Biochemist: The target is the DNA-directed RNA polymerase subunit alpha C-terminal domain-containing protein from Paenibacillus, and the binder is a nanobody. Every structure and outcome we discuss is a model's prediction, not a laboratory measurement.
Target sequence: MGSTFTATGTPLKYQFPMDEVYYKQSIYILASGSRRNPRSIARVLNALHDNGLRTIGDVLRTSLDDLLKLRNFGSTGQQILLELLENFGPGSNL
Starting nanobody sequence, with each chain numbered straight through from its first residue: QVQLQESGGGLVQAGDSLRLSCAASGRTFSTATMGWFRQAPGKEREFVAGILVYLGITHYADFVKGRFTISRDNVKNTVYLQMNSLKPEDTAVYYCAASRYFIFSTSPEDYDYWGQGTQVTVSS

The two are predicted to dock like this:
């Protein structure tokens, strides 16, 4: 799935609002929000980590344009990340 | 950055059970995978069990054959290895290890952090 239409230079935090308490959490906590193949989730989250995006806050400060510039992270990885962000919910993960 | 401390080792008899603990401290959000390895005298360090934190996926070396279970306490940042039906062949130093990444590998070089080990001795 492509992104919901917004300006592609706009930080993701404006599309995925959440309590700032989560900004310091590891990106790996996002893994609990998906029914996708675990190896695909691992590849996406590992790639983000490898690019220096280690917390949810790090990810939310990027834009769709920024994500496409990452090493080893393409449009499929972007789609999976956006799904993880959309499905992340405080009650279901704790 | 991450310190791992094993505990729970000791001397037991064949057929006994033992539970090892591995407490993680420091920058613990930097550990996405945790695992157990062991090293018997004169042998190479070998994979025992691993868990992908938050995914909850576990995997085991073939020699475990259902006797060992890895688990994690969500609150304490502690990983356990429950060892049942112990055999003299299980005698080894057991090491806790962690990776910054989700990994499915059983290779020691893919793990970033290591504990100092705890001795398990199983007598006949």
């Amino acid at each position: 799935m492509g992104s919901t239409f917004t300006a592609t230079g706009t930080p993701l935090k404006y599309q995925f609002p959440m309590d700032e308490v989560y900004y310091k959490q590891s990106i790996y906590i996002l893994a609990s929000g998906s029914r996708r193949n675990p190896r695909s989730i691992a590849r996406v989250l590992n790639a983000l980590h490898d690019n220096g995006l280690r917390t949810i806050g790090d990810v939310l400060r990027t834009s769709l344009d920024d994500l496409l510039k990452l090493r080893n992270f393409g449009s499929t990885g972007q789609q999976i990340l956006l799904e993880l962000l959309e499905n992340f919910g405080p009650g279901s993960n704790l | 950055q991450v310190q791992l401390q094993e505990s729970g080792g000791g001397l037991v008899q064949a057929g006994d059970s033992l539970r090892l603990s591995c407490a993680a401290s420091g920058r613990t959000f930097s550990t996405a995978t945790m695992g157990w390895f062991r090293q018997a005298p004169g042998k190479e360090r070998e994979f025992v069990a691993g868990i992908l934190v938050y995914l909850g996926i576990t995997h085991y070396a073939d020699f475990v054959k259902g006797r060992f279970t890895i688990s994690r306490d969500n609150v304490k940042n502690t990983v356990y290895l429950q060892m049942n039906s112990l055999k003299p062949e299980d005698t080894a130093v057991y090491y806790c290890a962690a990776s910054r990444y989700f990994i499915f590998s059983t290779s020691p070089e893919d793990y970033d952090y290591w504990g100092q080990g705890t001795q398990v001795t199983v007598s006949s």
The first mutant is Tyr54Gly + Phe102Ser, one mutation in CDR2 and one in CDR3. How does it fare?

Structural biologist: It is predicted to be harmful, and the loss is large, so the starting sequence remains the working design. There, the binder's Tyr54 packs against the target's Tyr28 and Ile29, while Phe102 sits on Tyr28, Ala31 and Ala42 and its backbone hydrogen-bonds to Asn46. The mutant gives no pose the model trusts, so its contacts can't be read. Presumably, losing two large aromatic side chains strips away too much nonpolar surface, though the pair can't be separated.

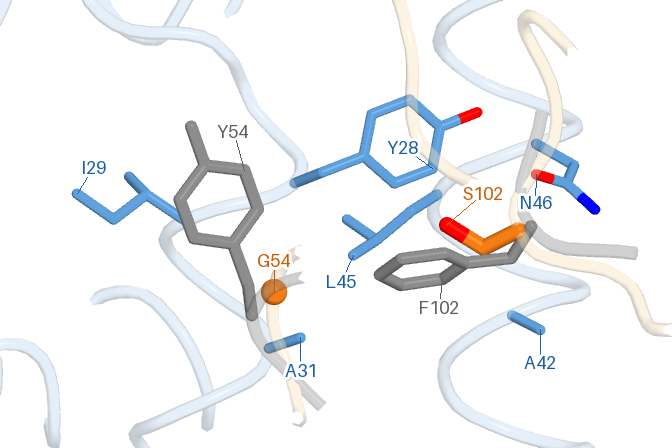
Close-up of Tyr54Gly + Phe102Ser laid onto the earlier design's pose, with old side chains in gray, new ones in orange and target residues, including Tyr28, Ala31 and Asn46, in blue. Dashes in these pictures mark polar contacts in a single prediction; some don't hold up in repeat predictions, and the text doesn't count them.

Biochemist: Next is Phe29Tyr + Phe104Tyr, which adds a hydroxyl in CDR1 and another in CDR3. Does the extra polarity matter?

Structural biologist: This mutant underperforms in silico, by a plain margin, and is not carried forward. Position 29 actually gains: Phe29 touches only the target's Ser26, whereas Tyr29 also reaches Arg54 and Thr55 and adds a backbone hydrogen bond to Ser26. The binder's Arg100 picks up a backbone hydrogen bond to Tyr28 as well. At position 104, however, Phe packs on Arg39 and Ala42, and Tyr keeps only Arg39. A polar hydroxyl may suit the nonpolar Ala42 less well.

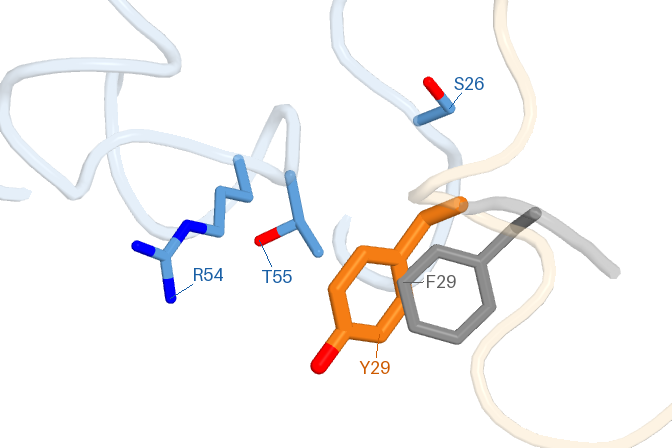
Close-up of Phe29Tyr with the target's Ser26, Arg54 and Thr55.

Biochemist: Now Phe29Leu + Phe102Met, trading two aromatics in CDR1 and CDR3 for flexible nonpolar chains.

Structural biologist: Predicted affinity rises, a plain gain, and both mutations enter the working design. Leu29 packs on the target's Gln25 and Ser26, where Phe29 had only Ser26. Met102 gives up Ala31 but holds Tyr28, Ala42 and the backbone hydrogen bond to Asn46. Nearby, Tyr54 now also meets Ser26, and Phe104 also meets Pro38. One inference is that slimmer, more flexible side chains let the neighbors settle closer, but the gain belongs to the pair.

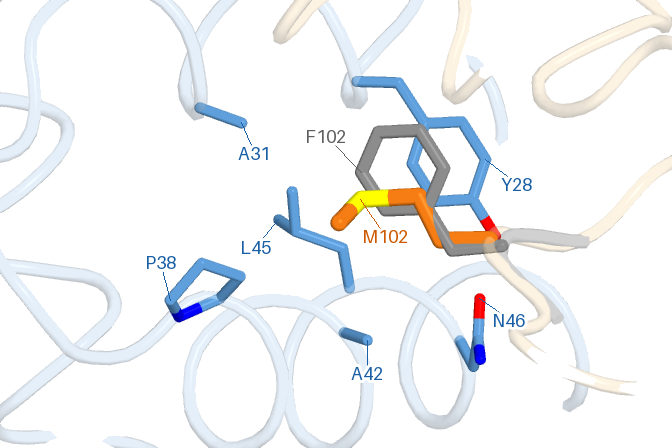
Close-up of Phe102Met with target residues including Tyr28, Ala31, Ala42 and Asn46.

Biochemist: Leu29Val + Phe104Glu shortens the new CDR1 leucine and puts a negative charge in CDR3. What is the verdict?

Structural biologist: A large predicted loss, so Leu29 and Phe104 stay. Val29 still packs on Ser26 but lets go of Gln25. The bigger change is at 104: Phe lies across the target's Pro38, Arg39 and Ala42, and Glu makes no lasting contact with the target at all. A charged side chain is probably a poor replacement on a patch that includes nonpolar Pro38 and Ala42, even with Arg39 close by.

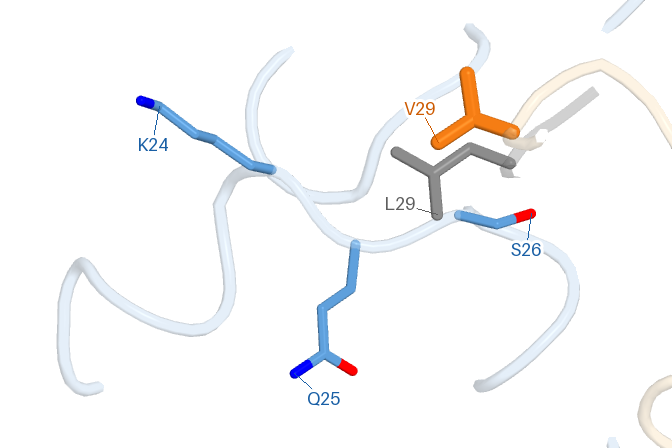
Close-up of Leu29Val with the target's Lys24, Gln25 and Ser26.

Biochemist: Arg100Gly + Met102Leu changes two CDR3 positions, one of them to no side chain at all.

Structural biologist: It is predicted to be harmless, with no clear change, and the working design is kept. Arg100 packs on the target's His49, while Gly100 only grazes Tyr28 and His49. Leu102 reproduces Met102's contacts in full: Tyr28, Ala42 and the backbone bond to Asn46. Tyr54 does lose Ser26. Leucine and methionine are both nonpolar and similar in size, which may be why the swap passes quietly.

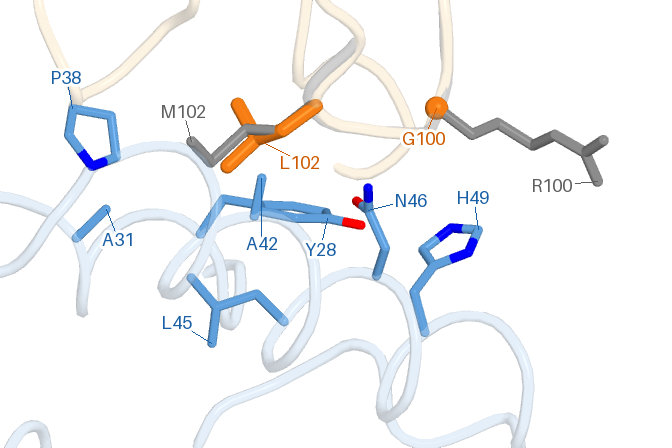
Close-up of Arg100Gly + Met102Leu with target residues including Tyr28, Ala42, Asn46 and His49.

Biochemist: Staying in CDR3, what about Arg100Ala + Tyr101Trp?

Structural biologist: The predicted effect is strongly negative, and neither mutation is kept. Tyr101 packs on the target's Asn46, His49 and Asp50 and hydrogen-bonds to Asp50. Trp101 holds on to Asn46 and His49 but loses Asp50 entirely. Ala100 makes only passing contact with Tyr28 and His49, and Tyr54 again drops Ser26. Leaving the acidic Asp50 without a partner is a likely part of the cost, although Ala100 could contribute too.

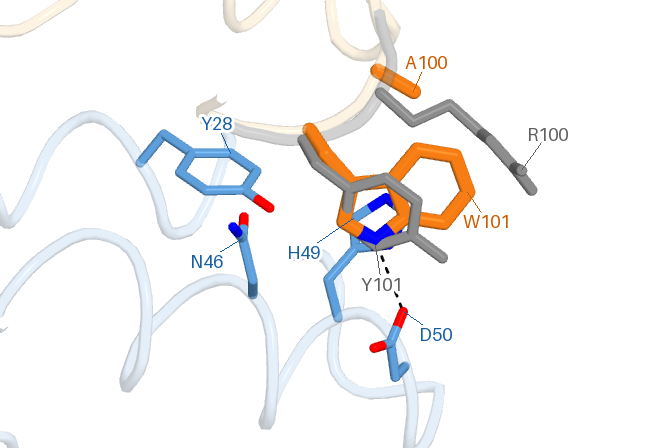
Close-up of Arg100Ala + Tyr101Trp with the target's Tyr28, Asn46, His49 and Asp50.

Biochemist: Leu29Ala + Ile57Leu trims CDR1 and reshuffles a nonpolar side chain in CDR2. Does either edge care?

Structural biologist: Not noticeably: the prediction is about level, and the working design stands. Ala29 makes only a fleeting touch on Ser26, where Leu29 packs on Gln25 and Ser26. Leu57 sits on the target's Pro38 just as Ile57 does, as expected for two nonpolar side chains of equal size. Position 29 therefore seems to add little, unless Leu57 is masking a small loss.

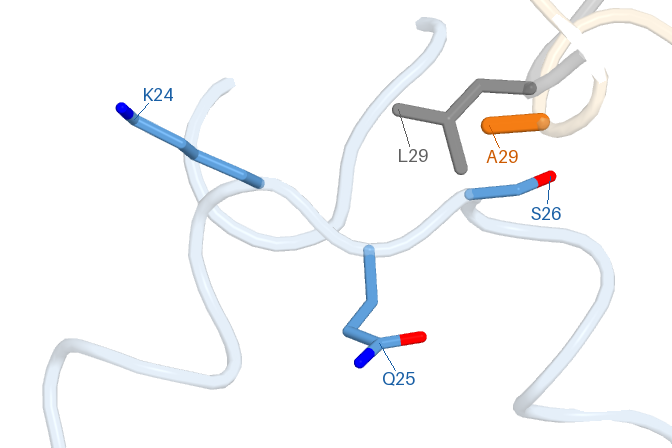
Close-up of Leu29Ala with the target's Lys24, Gln25 and Ser26.

Biochemist: Ala32Ile + Tyr101Arg enlarges a CDR1 side chain and brings a positive charge to CDR3.

Structural biologist: Another harmless mutant in silico, about equal to the working design, which is unchanged. Ile32 packs on the target's Tyr28, as Ala32 does. Arg101 keeps Asn46, gives up its packing on His49, and replaces the hydrogen bond to Asp50 with a salt bridge. Elsewhere, Leu29 loses Ser26 and Arg100 loses His49. The opposite charges of Arg101 and Asp50 plausibly make up for the contacts lost.

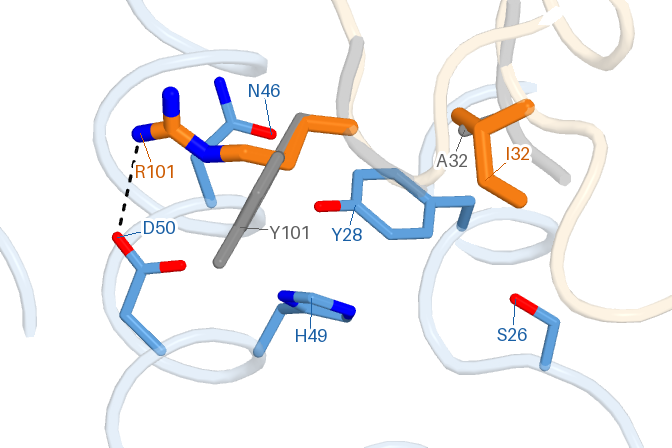
Close-up of Ala32Ile + Tyr101Arg with target residues including Tyr28, Asn46, His49 and Asp50.

Biochemist: Tyr101Asn + Met102Val puts a small polar side chain beside a shorter nonpolar one in CDR3.

Structural biologist: Predicted affinity falls heavily, and the mutant is dropped. The contacts look respectable: Asn101 hydrogen-bonds to the target's Tyr28, His49 and Asp50 and packs on Asn46, while Val102 retains everything Met102 had. Arg100 exchanges its packing on His49 for a backbone hydrogen bond there. Asparagine does offer less surface than tyrosine, but the contact list alone doesn't account for so large a drop.

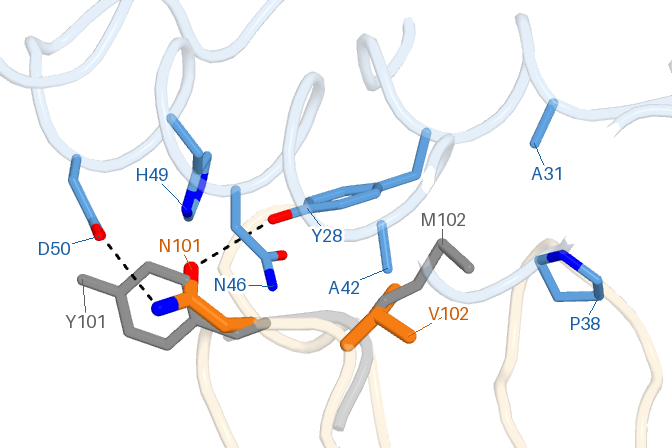
Close-up of Tyr101Asn + Met102Val with target residues including Tyr28, Ala42, Asn46, His49 and Asp50.

Biochemist: Over to CDR2, with Tyr54Lys + Leu55His.

Structural biologist: This one is predicted to be very harmful, so Tyr54 and Leu55 remain. In the working design, Tyr54 packs on the target's Ser26, Tyr28 and Ile29, and Leu55 on Ala31 and Pro38. With Lys and His in place, the model can't commit to a binding pose. Placing a charged and a polar side chain against largely nonpolar neighbors is the probable problem, but which one weighs more is unknown.

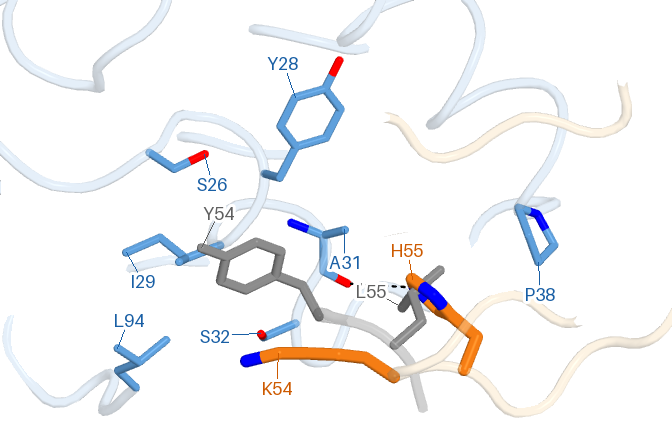
Close-up of Tyr54Lys + Leu55His with target residues including Tyr28, Ile29, Ala31 and Pro38.

Biochemist: Arg100Trp + Met102Tyr would add two bulky aromatics to CDR3. Is there room?

Structural biologist: Apparently not; it is a large predicted loss, and the working design holds. Arg100 packs on His49, and Met102 on Tyr28 and Ala42 with its backbone bonded to Asn46. The mutant's placement is too uncertain to show what replaces those contacts. Crowding from the added bulk is one possible reason, yet the starting design carried Phe at 102, so size there can't be the whole story.

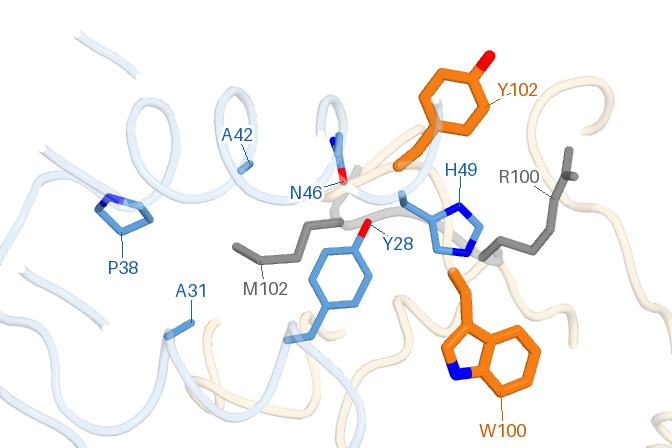
Close-up of Arg100Trp + Met102Tyr laid onto the earlier design's pose, with target residues including Tyr28, Ala42, Asn46 and His49.

Biochemist: Arg101 returns in Arg100Pro + Tyr101Arg, this time beside a proline.

Structural biologist: This mutant outperforms the working design in silico, by a plain margin, so Pro100 and Arg101 are both carried forward. Pro100 packs on the target's His49, as Arg100 did. Arg101 packs on Asn46 and His49 and forms a salt bridge with Asp50, replacing Tyr101's hydrogen bond. Opposite charges suit that spot. Since Arg101 beside Ile32 was merely neutral, proline may help, perhaps by stiffening the loop, but no mutant tests it alone.

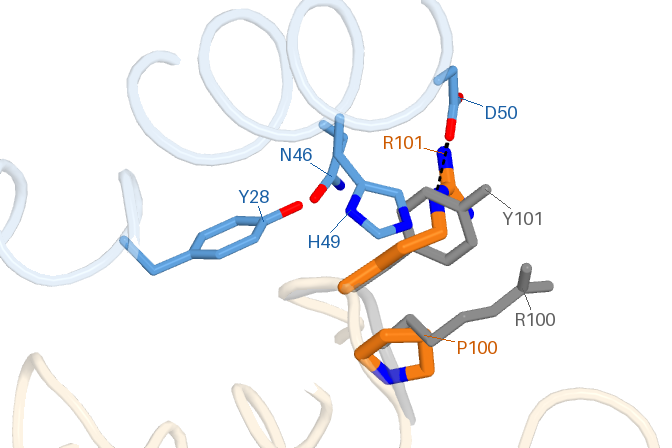
Close-up of Arg100Pro + Tyr101Arg with the target's Tyr28, Asn46, His49 and Asp50.

Biochemist: Leu29Phe + Leu55Gln restores the original CDR1 aromatic and makes CDR2 more polar.

Structural biologist: It comes out roughly level, so it is harmless by prediction and the working design stays put. Phe29 loses Gln25 but packs on Ser26 and gains a backbone hydrogen bond to it. Gln55 keeps the target's Ala31 and loses Pro38, perhaps because its polar end has little to offer a proline. Neither shift registers overall.

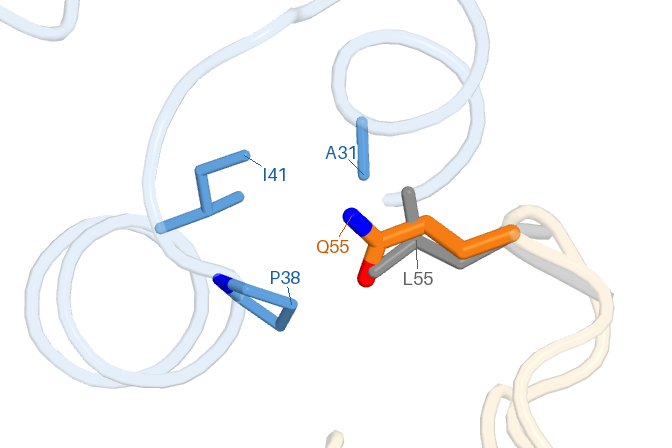
Close-up of Leu55Gln with the target's Ala31, Pro38 and Ile41.

Biochemist: Leu29Tyr + Met102Gln tries polarity in CDR1 and at the CDR3 methionine.

Structural biologist: A large loss is predicted, and both original residues are retained. Leu29 packs on Gln25 and Ser26; Met102 packs on the target's Tyr28 and Ala42, with its backbone bonded to Asn46. The mutant yields no dependable pose to compare. Gln102 is the likelier culprit, since a polar amide fits poorly against Ala42, whereas position 29 has tolerated several changes.

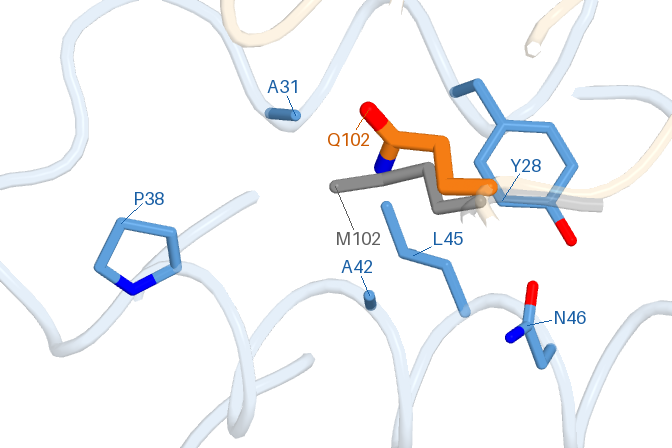
Close-up of Met102Gln with target residues including Tyr28, Ala31, Ala42 and Asn46.

Biochemist: Tyr54Gln + Arg101Asp reverses the charge in CDR3 and removes the CDR2 aromatic.

Structural biologist: The predicted effect is severely negative, and the working design is untouched. Arg101's salt bridge with the target's Asp50 can't survive a change to Asp, which would set two negative charges near each other. Tyr54's packing on Ser26, Tyr28 and Ile29 is also at stake. The model finds no reliable arrangement for the mutant, so the shares of blame stay open.

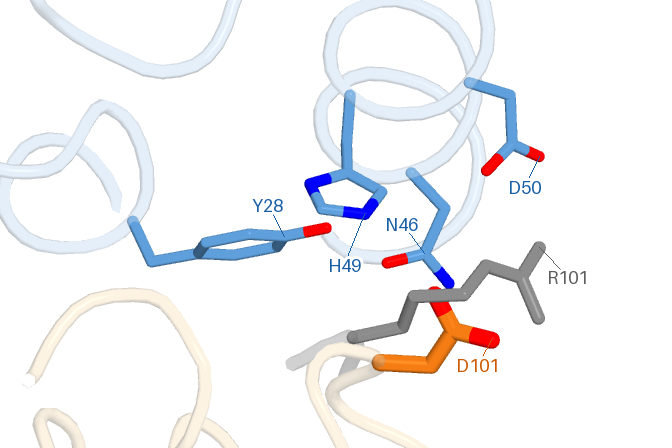
Close-up of Arg101Asp laid onto the earlier design's pose, with the target's Tyr28, Asn46, His49 and Asp50.

Biochemist: Leu55Gln comes back with a larger CDR3 aromatic in Leu55Gln + Phe104Trp.

Structural biologist: No meaningful change is predicted, and the working design carries on. Gln55 again keeps Ala31 and loses Pro38. Trp104 covers the same target residues as Phe104, namely Pro38, Arg39 and Ala42. A broad, mostly nonpolar aromatic seems to be what fits there.

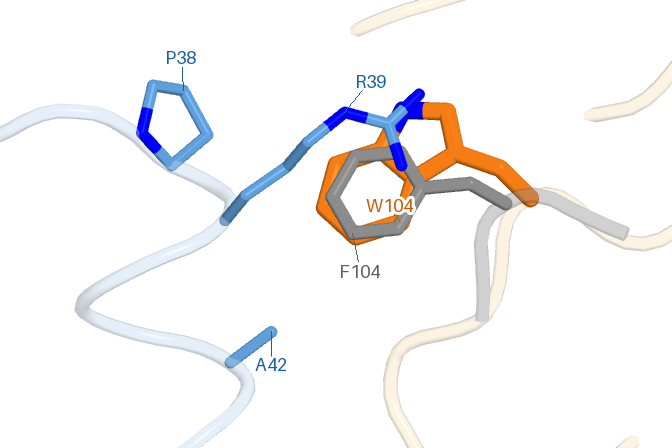
Close-up of Phe104Trp with the target's Pro38, Arg39 and Ala42.

Biochemist: And Leu55Tyr + Arg101Lys, which keeps the positive charge in CDR3?

Structural biologist: It is a plain predicted loss, so Leu55 and Arg101 stay. On paper nothing is missing: Tyr55 packs on Ala31 and Pro38 and adds a hydrogen bond to the backbone of the target's Arg36, while Lys101 keeps Asn46, His49 and the salt bridge with Asp50. The contacts don't explain the drop.

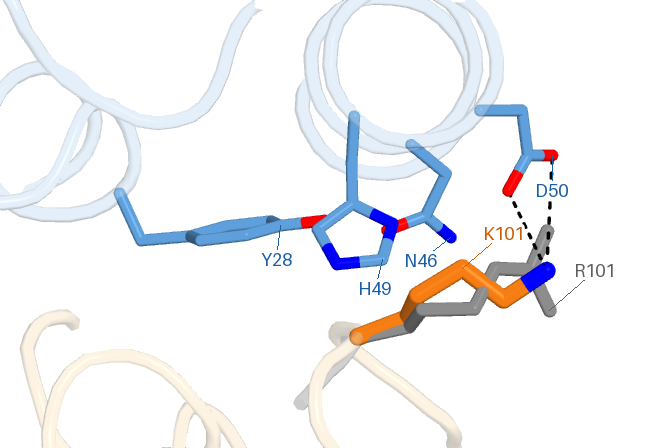
Close-up of Arg101Lys with the target's Tyr28, Asn46, His49 and Asp50.

Biochemist: Which sequence does that leave as the overall best?

Structural biologist: The one carrying Phe29Leu, Arg100Pro, Tyr101Arg and Phe102Met, with a large predicted gain over the start.
Final nanobody sequence: QVQLQESGGGLVQAGDSLRLSCAASGRTLSTATMGWFRQAPGKEREFVAGILVYLGITHYADFVKGRFTISRDNVKNTVYLQMNSLKPEDTAVYYCAASPRMIFSTSPEDYDYWGQGTQVTVSS

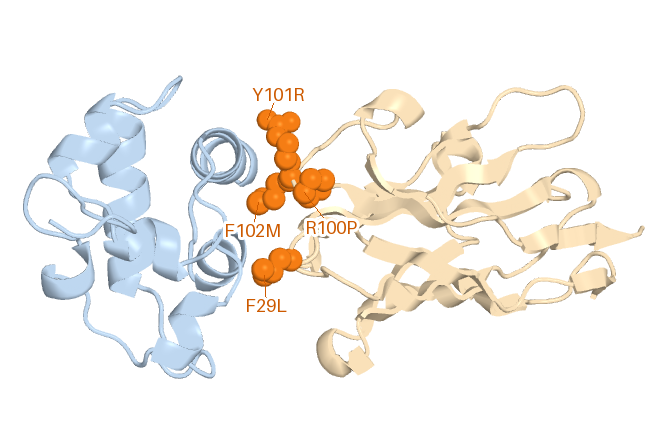
The whole final complex, with the target in pale blue, the binder in pale orange and the side chains that differ from the start as orange spheres.

Biochemist: So what does this target want from a binder?

Structural biologist: The predictions favor a mostly nonpolar surface with one well-placed positive charge. In CDR2, keep Tyr54 against the target's Tyr28 and Ile29: Gly, Lys and Gln all appear in heavy losses, though always with a partner mutation. In CDR3, position 102 favors a nonpolar side chain, Met or Leu, over Tyr28 and Ala42; Ser, Gln and Tyr each feature in large losses, and Val's case is unclear. Position 104 wants Phe or Trp over Pro38, Arg39 and Ala42, not Glu, and probably not Tyr.

Biochemist: And the charge?

Structural biologist: It belongs at position 101, facing Asp50. Arg does best there, next to Pro100; Lys makes the same contacts but came with a loss shared with Tyr55. Avoid Asp, and be wary of Trp and Asn.

Biochemist: Where is there freedom?

Structural biologist: Position 29 accepts Leu, Phe or Ala, 32 accepts Ala or Ile, and 57 accepts Ile or Leu. Position 55 takes Leu or Gln, while His and Tyr turn up only in losing pairs. Position 100 tolerates Gly and favors Pro, but Ala and Trp are unproven, having appeared only in large losses with altered neighbors. Finally, don't simply count contacts: some mutants keep or add them and are still predicted to bind worse.